# Redesigning a Minibinder Against a B3/B4 Domain, One Mutant at a Time

The target was a B3/B4 tRNA-binding domain-containing protein from Enterococcus; domains of this family are best known from the beta subunit of phenylalanyl-tRNA synthetase. Its sequence, possibly one domain of the full protein, was:
MKFYLRDSIVQLGMEAIVVAKVSNVNPDATLTGELEKYIADSEELAASYDREAIRLHSVIAGYREKMQKIGQSVKKNPPTAEALIKNIQRRGRMPRVNSIVDLYNAEALHSFLAIGAHDYDTITEFVEFTRAEEPAVFFPIGSSEKQVAIGDILYRDLNGVMAYLDARDGEAYKITATTKNLLLIMQGNANTDVASRVAALTRICENIQKVCPQANYEIAIVTPETDTFFE

The site combined helices, strands and loops. Much of it was positively charged: Lys75, Lys76, Lys86, Arg90 and Arg91 lay along one side, with Lys174 on another. Val97 and Ile141 offered greasier surface, and the loop from Ile141 to Ser144 exposed backbone.

The binder was an 89-residue minibinder, a small helical protein, and it started as:
DEETRELLRQLKEELIKELEKKVAAGNIPEEYADPLIREIEDFHANALAYAGEPSAINDIFNRFDQVLNLIEDADPGDAEDLLEYIRSL

Backbone model:
Amino acid sequence: MKFYLRDSIVQLGMEAIVVAKVSNVNPDATLTGELEKYIADSEELAASYDREAIRLHSVIAGYREKMQKIGQSVKKNPPTAEALIKNIQRRGRMPRVNSIVDLYNAEALHSFLAIGAHDYDTITEFVEFTRAEEPAVFFPIGSSEKQVAIGDILYRDLNGVMAYLDARDGEAYKITATTKNLLLIMQGNANTDVASRVAALTRICENIQKVCPQANYEIAIVTPETDTFFE
Amino acid sequence: DEETRELLRQLKEELIKELEKKVAAGNIPEEYADPLIREIEDFHANALAYAGEPSAINDIFNRFDQVLNLIEDADPGDAEDLLEYIRSL
């Protein structure tokens, strides 16, 4: 699988994108007692945040600036970690989906980074990070098709759009109970450095290994100049 | 799954309660109340199709919470955009 980072994305301040392949996963695996405590501690942390301070945090502000630069509504496309914190403060708990999703949602409460997650084996040949150069159709998880406008941020494989506007993942690439291999993606924003995104993905992968002891991971940095690939 | 369907029903009711509160307060014009309720009900009906799909349910919960956030923060000029947003879910 090859990765391509287009200049239109670099111009938004993302000179590199961090990706991880995680092999031999089991999405149905049960969280350990240690990881249940990590989830509970992450919920408590989220409950403690002052929302004005979060709104002004450089990573969170970077996601709003990204949407503003492409002419998209910030109200309709809020930073995902900020929205998750607000929802935890409203409900008193994080939504629980499965062990893998719960772990990367918990990381977002610490790092404020948006995370793309996909079934690796559904992806054909490459992932291209770009702004749309022509109208396209997107098929989001659990929804009807959407129109992609020229200039919208996306990444795609040979067959279609995998994710749209940092927030919506494609139905054809979703993680299911039968998923064996993951692709995790941190595109970041202009206020996010590569080292912080590598550290965040490493924490997610190591926590996945605690749930799936046979899992292995590889982290790569995608730039316009590098021939980045996973075998 | 019956537990997930009950949660989705509760989320729908939460949206409608907040909408009714915002209409009563004048933050959402009265003429948008019935159209918005219809779109919330349509969104909920479509969401029920995914109640047995754990891989989709997180995205659906996020959409419910995002609609709730938009209703909570709505100004009178936002009503048409809110209607269009829910219709697009």
């Amino acid at each position: 699988m090859k990765f391509y980072l287009r200049d239109s994305i670099v111009q938004l301040g993302m000179e590199a994108i961090v990706v991880a392949k995680v092999s031999n996963v089991n999405p149905d695996a049960t969280l350990t007692g240690e990881l249940e405590k990590y989830i509970a501690d992450s919920e408590e942390l989220a409950a403690s945040y002052d929302r004005e301070a979060i709104r002004l945090h450089s990573v969170i502000a970077g996601y709003r600036e990204k949407m503003q630069k492409i002419g998209q509504s910030v109200k309709k496309n809020p930073p995902t970690a900020e929205a998750l914190i607000k929802n935890i403060q409203r409900r008193g708990r994080m939504p629980r989906v499965n062990s893998i999703v719960d772990l990367y949602n918990a990381e977002a409460l610490h790092s404020f980074l948006a995370i793309g997650a996909h079934d690796y084996d559904t992806i054909t040949e490459f992932v291209e990070f770009t702004r749309a150069e022509e109208p396209a159709v997107f098929f989001p998880i659990g929804s009807s098709e959407k129109q992609v406008a020229i200039g919208d941020i996306l990444y795609r494989d040979l067959n279609g759009v995998m994710a749209y506007l940092d927030a919506r993942d494609g139905e054809a690439y979703k993680i299911t109970a039968t998923t064996k291999n993951l692709l995790l993606i941190m595109q970041g924003n202009a206020n996010t450095d590569v080292a912080s995104r590598v550290a965040a993905l490493t924490r997610i992968c190591e926590n996945i290994q605690k749930v799936c002891p046979q899992a292995n991971y590889e982290i790569a940095i995608v730039t316009p100049e590098t021939d980045t690939f996973f075998e | 799954d019956e537990e997930t369907r009950e949660l989705l029903r509760q989320l729908k009711e939460e949206l409608i309660k907040e909408l009714e509160k915002k209409v009563a307060a004048g933050n959402i014009p009265e003429e948008y109340a019935d159209p918005l309720i219809r779109e919330i009900e349509d969104f909920h009906a479509n969401a029920l199709a995914y109640a047995g799909e754990p891989s989709a349910i997180n995205d659906i919960f996020n959409r419910f919470d995002q609609v709730l956030n938009l209703i909570e923060d709505a100004d009178p000029g936002d009503a048409e955009d809110l209607l269009e947003y829910i219709r697009s879910l």

Its helix 3 supplied most of the interface, with help from helices 1, 2 and 4. Both the structures and the verdicts on binding described here were computed, not measured. Each mutant was compared with the best design so far, and its substitutions were kept only if it took over that place.

1. The substitution D59E, in helix 3 of the binder, was predicted to improve binding, so it was carried forward. Asp59 had packed against the target's Ile141, and Glu59 did the same. The charge was unchanged; the longer side chain may simply have covered Ile141 better, though the listed contacts did not show a clear difference.

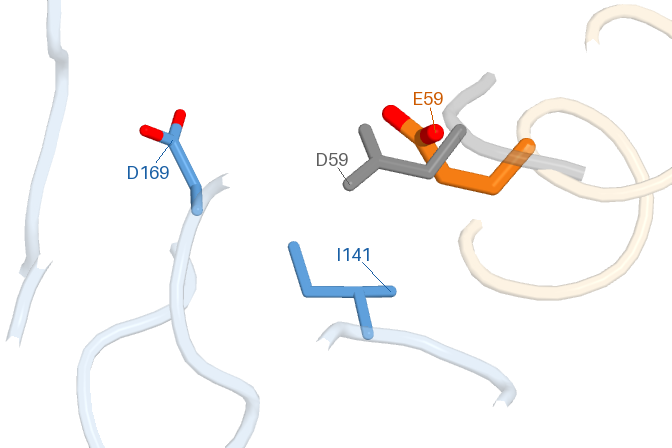
Close-up of D59E, with the old side chain in gray, the new one in orange, and the target's Ile141 and Asp169 in blue. In every panel, a dashed line is a polar contact in that particular model; the discussion ignores those that don't recur across predictions.

2. The next mutant paired L11K in helix 1 with D65N in helix 3, and its predicted binding was far weaker; neither substitution was kept. Leu11 had lightly touched the target's Arg91, where Lys11 placed a second positive charge. Asp65 had formed salt bridges with the target's Arg90 and Arg91; Asn65 lost them, keeping only contact with Asn87. Both changes probably worked against the positive surface, but their shares cannot be separated.

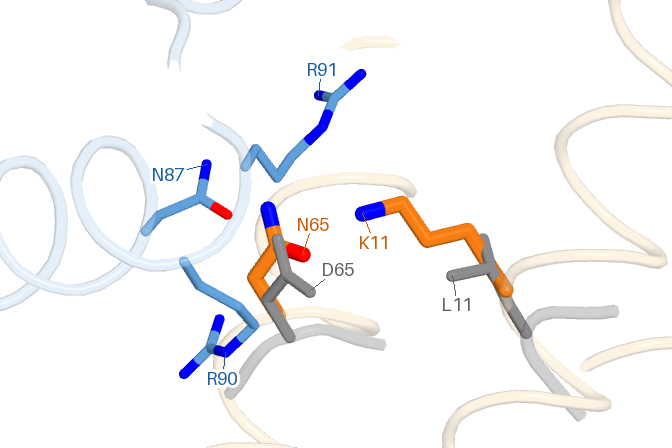
Close-up of L11K and D65N beside the target's Asn87, Arg90 and Arg91.

3. With N58F, in helix 3, the modelled interaction got stronger, and Phe58 joined the best design so far. Asn58 had packed against the target's Val97; Phe58 reached both Val97 and Pro95. A large aromatic ring probably suited this greasy patch better than a small polar side chain. The gain came even though the binder's Glu72 lost its salt bridge with the target's Lys86.

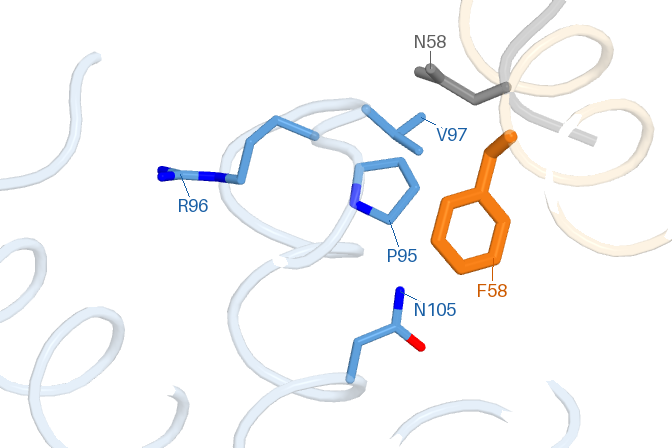
Close-up of N58F with the target's Pro95, Arg96, Val97 and Asn105.

4. N69S, further along helix 3, was predicted to be harmless, leaving the best design so far in place with Asn69. Both side chains hydrogen-bonded to the target's Lys86 and Arg90, although the shorter serine no longer packed against Lys86. Keeping the polar contacts may have been enough.

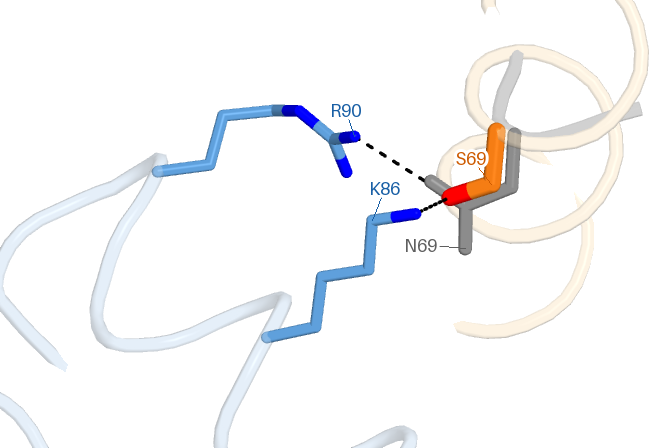
Close-up of N69S with the target's Lys86 and Arg90.

5. F58Y and L68M, both in helix 3, were tried together and were predicted to impair binding, so both were dropped. Tyr58 still packed against the target's Pro95 and Val97 and even added a hydrogen bond to Asn105. Met68 packed against Arg90 much as Leu68 had. The contacts do not explain the loss, nor say which substitution caused it.

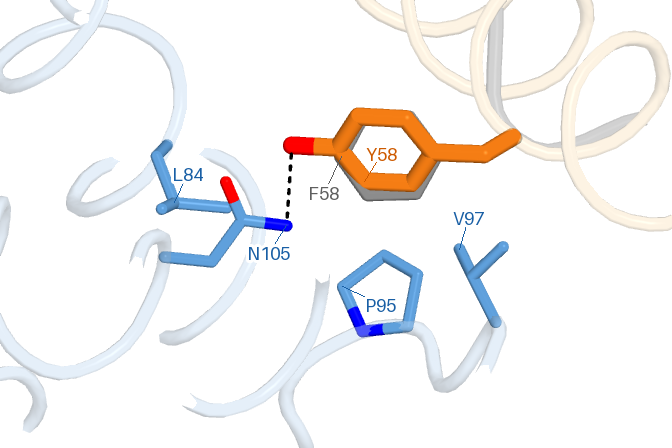
Close-up of F58Y with the target's Leu84, Pro95, Val97 and Asn105.

6. E14I, in helix 1, was predicted to be harmful, and Glu14 stayed. Glu14 had made a salt bridge with the target's Arg91, whereas Ile14 had no steady contact with the target. An uncharged side chain cannot replace that attraction, which probably outweighed new packing between the binder's Phe58 and the target's Leu84.

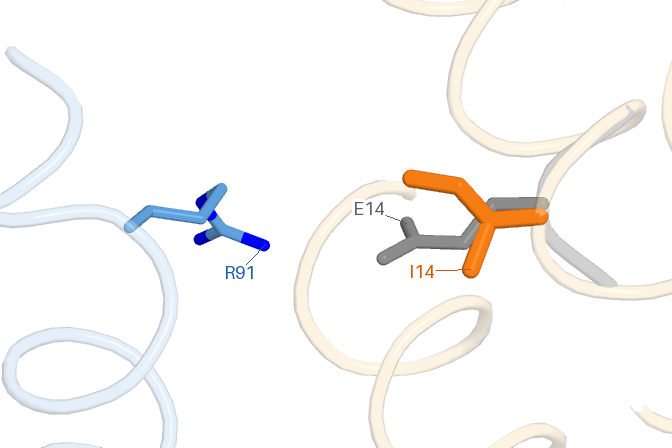
Close-up of E14I with the target's Arg91.

7. I60E, in helix 3, left predicted binding essentially unchanged and was not adopted. Ile60 had only grazed the target's Gly142, and Glu60 only grazed Gly142 and Ser143. A side chain with so little contact probably had little to lose. Small packing gains by the binder's Tyr50 and Phe61 brought no clear benefit.

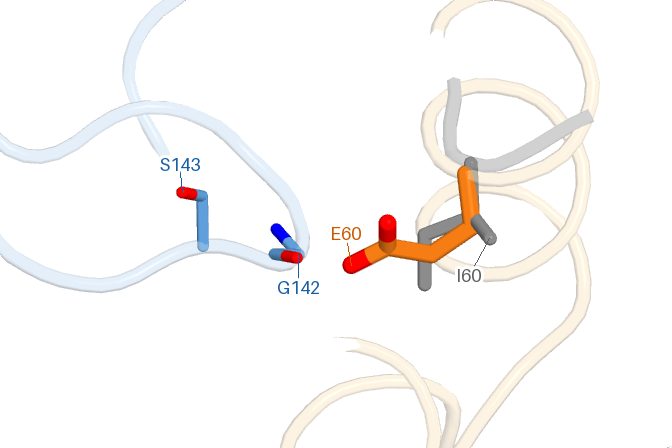
Close-up of I60E with the target's Gly142 and Ser143.

8. F58L returned to the position opened up by N58F, and predicted binding was weaker; Phe58 was retained. Leu58 still packed against the target's Pro95 and Val97, but it is smaller and lacks an aromatic ring, which may have made the packing poorer. Elsewhere, the binder's Glu53 lost its salt bridge with the target's Lys174, while Ser55 gained a hydrogen bond to that lysine.

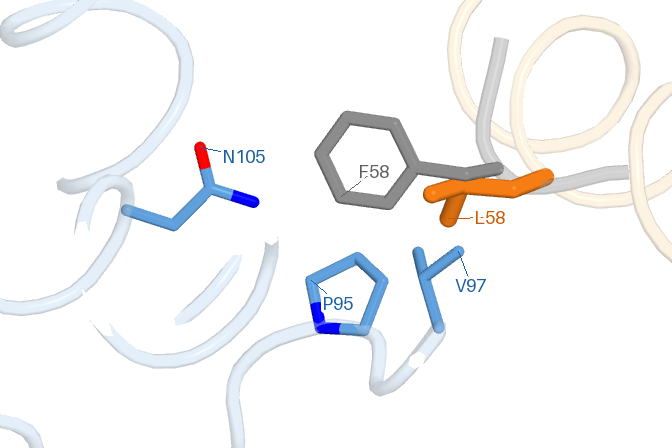
Close-up of F58L with the target's Pro95, Val97 and Asn105.

9. E14F in helix 1 was combined with L89I at the C-terminal end, and the result was a large predicted loss; neither was kept. Phe14 gave up the salt bridge with the target's Arg91 and found no steady contact. At position 89, a hydrogen bond from the binder's backbone to the target's Lys146 disappeared. Losing two polar anchors may explain the drop, but the pair does not show which mattered more.

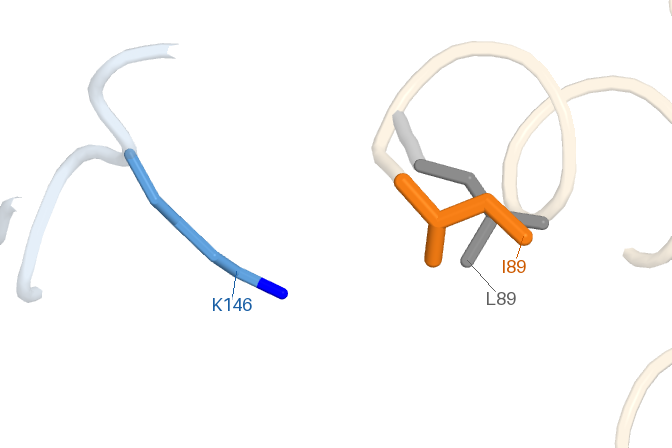
Close-up of L89I with the target's Lys146.

10. D81R, in helix 4, was predicted to impair binding and was rejected. Both Asp81 and Arg81 only brushed the target's Lys76, so the contacts give little explanation. One plausible reason is charge: aspartate's negative charge suits a nearby lysine, while arginine's positive charge does not.

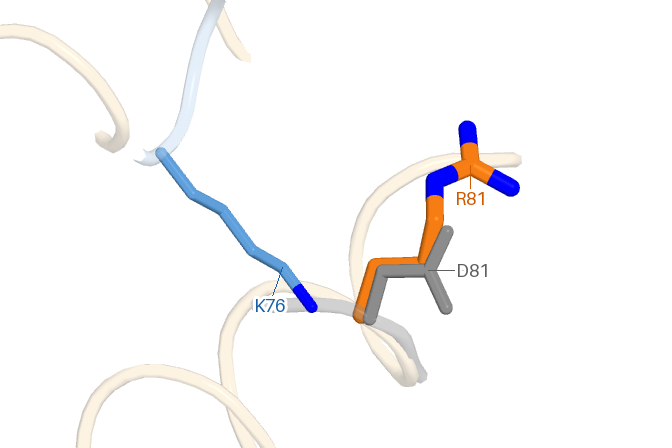
Close-up of D81R with the target's Lys76.

11. N62Q and D73E, both in helix 3, came together and made no real difference to predicted binding; the best design so far kept Asn62 and Asp73. Gln62 packed against and hydrogen-bonded to the target's Asn87, and Glu73 formed a salt bridge with Lys86. These gains may have been offset by losses elsewhere: the binder's Arg63 let go of the backbone of Ile141 and Gly142, and Asp78 lost its salt bridge with Lys75.

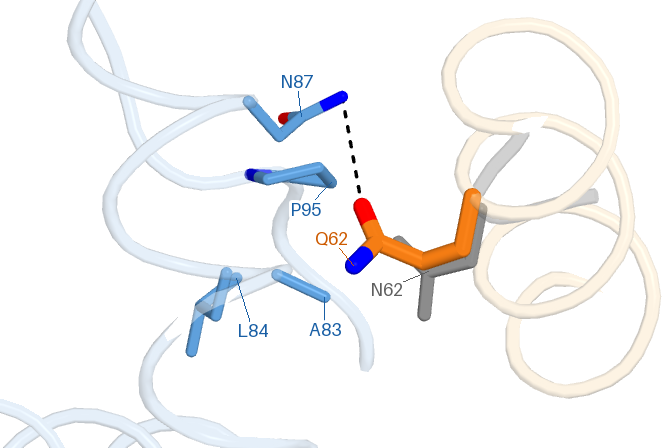
Close-up of N62Q with the target's Ala83, Leu84, Asn87 and Pro95.

12. Y85E, in helix 4, made the modelled interaction weaker, and Tyr85 remained. Both side chains packed against the target's Lys76, so a negative charge near a lysine was not enough here. Loss of the broad aromatic ring may have mattered. The binder's Arg63 and Gln66 also lost hydrogen bonds to the target's backbone, at Ile141 and Lys75 respectively.

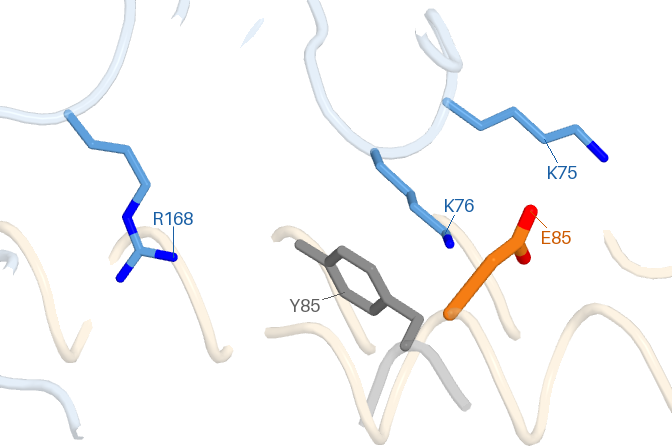
Close-up of Y85E with the target's Lys75, Lys76 and Arg168.

13. S55A, at the start of helix 3, was predicted to be neutral, and Ser55 was kept. Serine had made only light contact with the target's Val97, Ile141, Lys174 and Ile175; alanine lightly touched just the first two. Swapping one small side chain for another probably changed too little to matter.

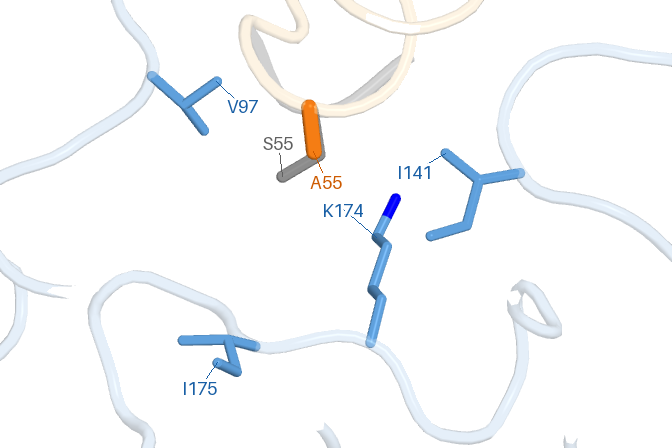
Close-up of S55A with the target's Val97, Ile141, Lys174 and Ile175.

14. A56G and E59L, both in helix 3, together brought a large predicted loss, and the best design so far kept Ala56 and Glu59. Leu59 still packed against the target's Ile141, so contact there does not explain the fall. Glycine tends to loosen helices, which may have contributed, but the two substitutions were not tested apart.

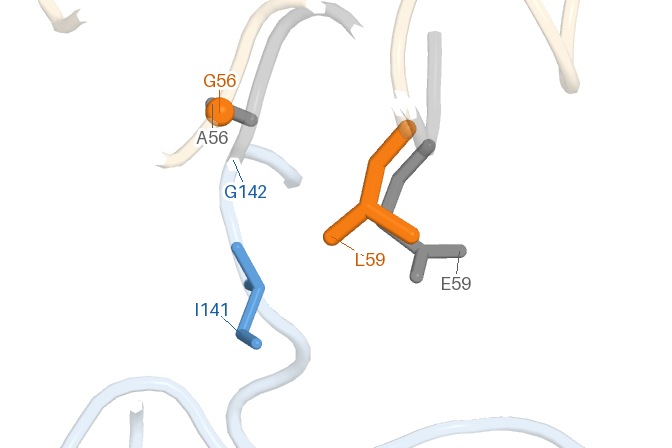
Close-up of A56G and E59L with the target's Ile141 and Gly142.

15. S55R, again at the start of helix 3, was predicted to be helpful and was carried forward. Where Ser55 had made only light contacts, Arg55 packed against the target's Val97 and Ile141 and formed a salt bridge with Asp169. Its length and positive charge probably suited this spot, where a negative target residue lay within reach.

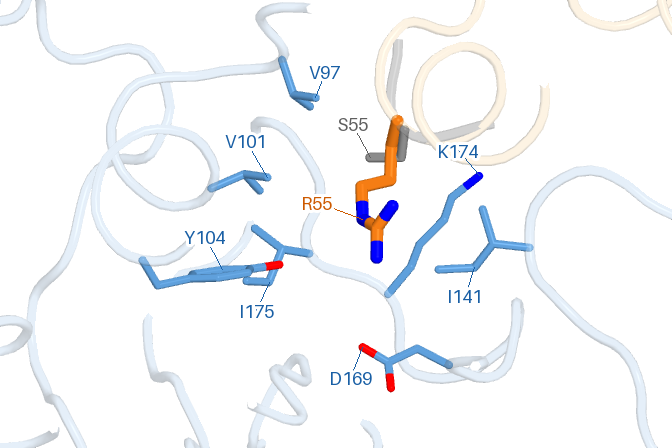
Close-up of S55R with the target's Val97, Val101, Tyr104, Ile141, Asp169, Lys174 and Ile175.

16. E14Y, in helix 1, led to a predicted loss, so Glu14 stayed once more. Tyr14 lost the salt bridge with the target's Arg91 and made no steady contact of its own. A neutral ring apparently could not stand in for the negative charge, even though the binder's Phe58 and Asp65 gained contacts with Leu84 and Asn87.

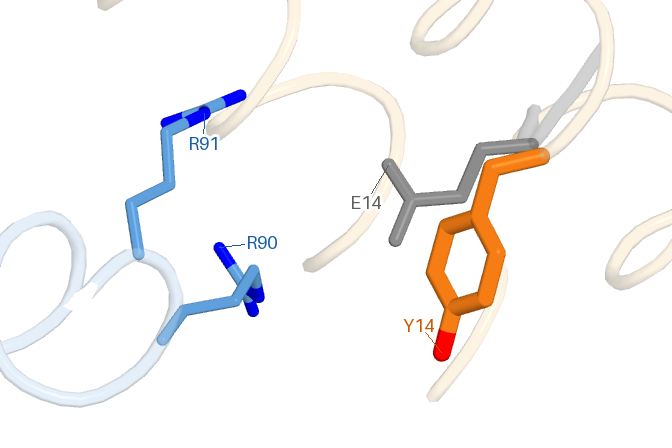
Close-up of E14Y with the target's Arg90 and Arg91.

17. R63L, in helix 3, left predicted binding about where it was, and Arg63 was retained. Arg63 had hydrogen-bonded to the backbone of the target's Ile141 and Gly142, while Leu63 made only light contact with Ser143 and Arg168. A new salt bridge between the binder's Glu59 and the target's Arg168 may have made up for the loss.

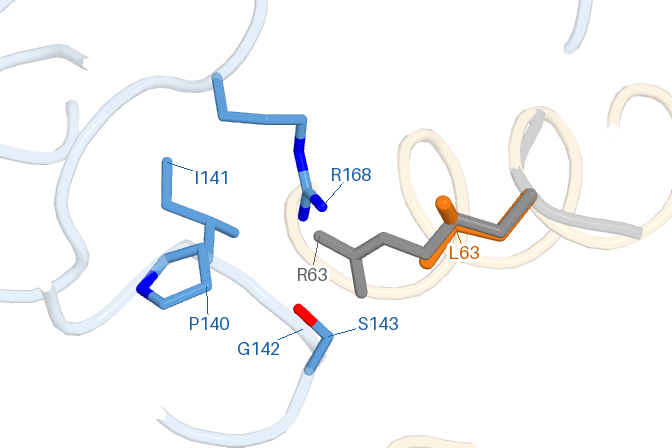
Close-up of R63L with the target's Pro140, Ile141, Gly142, Ser143 and Arg168.

18. N62M in helix 3 and S88G in helix 4 were introduced together, and the pair was predicted to improve binding, so both were carried forward. Asn62 had barely met the target's Asn87; Met62 packed against Ala83, Leu84 and Asn87. Its longer, greasier side chain probably suited that surface. Position 88 kept its backbone hydrogen bond to Lys146, so the contacts suggest no role for glycine, but none can be ruled out.

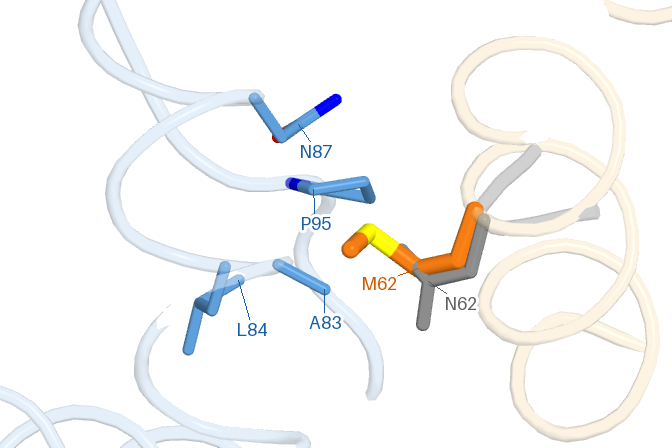
Close-up of N62M with the target's Ala83, Leu84, Asn87 and Pro95.

This last mutant was the best design overall. It carried D59E, N58F, S55R, N62M and S88G, its interface was modelled with confidence, and its predicted binding was far stronger than that of the starting design. Its sequence was:
DEETRELLRQLKEELIKELEKKVAAGNIPEEYADPLIREIEDFHANALAYAGEPRAIFEIFMRFDQVLNLIEDADPGDAEDLLEYIRGL

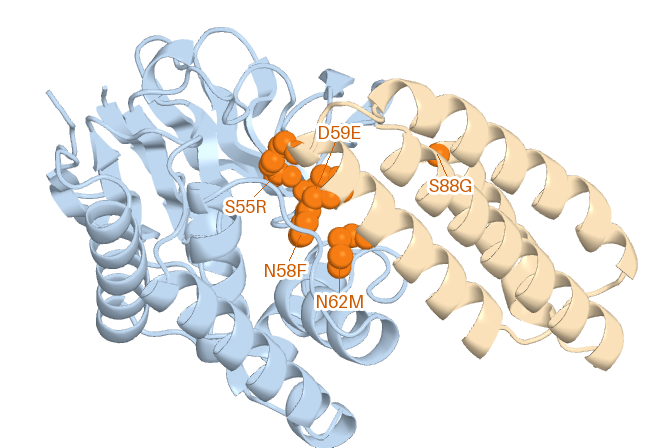
The whole final complex, with the target in pale blue, the binder in pale orange, and the side chains that differ from the start as orange spheres.

What this target wants, according to the predictions, is a helix 3 that combines greasy packing with well-placed charge. At position 58 they favored phenylalanine, which packed against Pro95 and Val97; asparagine and leucine did worse, and tyrosine also did worse, though only alongside L68M. At position 62, methionine looked promising against Ala83 and Leu84, with the caveat that S88G came with it.

Charge should oppose what it faces. Position 14 favored glutamate opposite Arg91: isoleucine and tyrosine each weakened predicted binding alone, as did phenylalanine combined with L89I. Asp65, facing Arg90 and Arg91, is probably worth keeping, though its replacement was tested only with L11K. Position 55 favored a long, positive arginine near Asp169, while serine and alanine ranked alike. Position 59 favored glutamate over aspartate; leucine was tried only with A56G.

In helix 4, the predictions favored keeping Tyr85 against Lys76 and avoiding arginine at position 81. Positions 60, 63 and 69 tolerated the single substitutions tried. The main things to avoid are positive charge facing the lysines and arginines, loss of the salt bridge to Arg91, and the assumption that an added contact always means stronger predicted binding.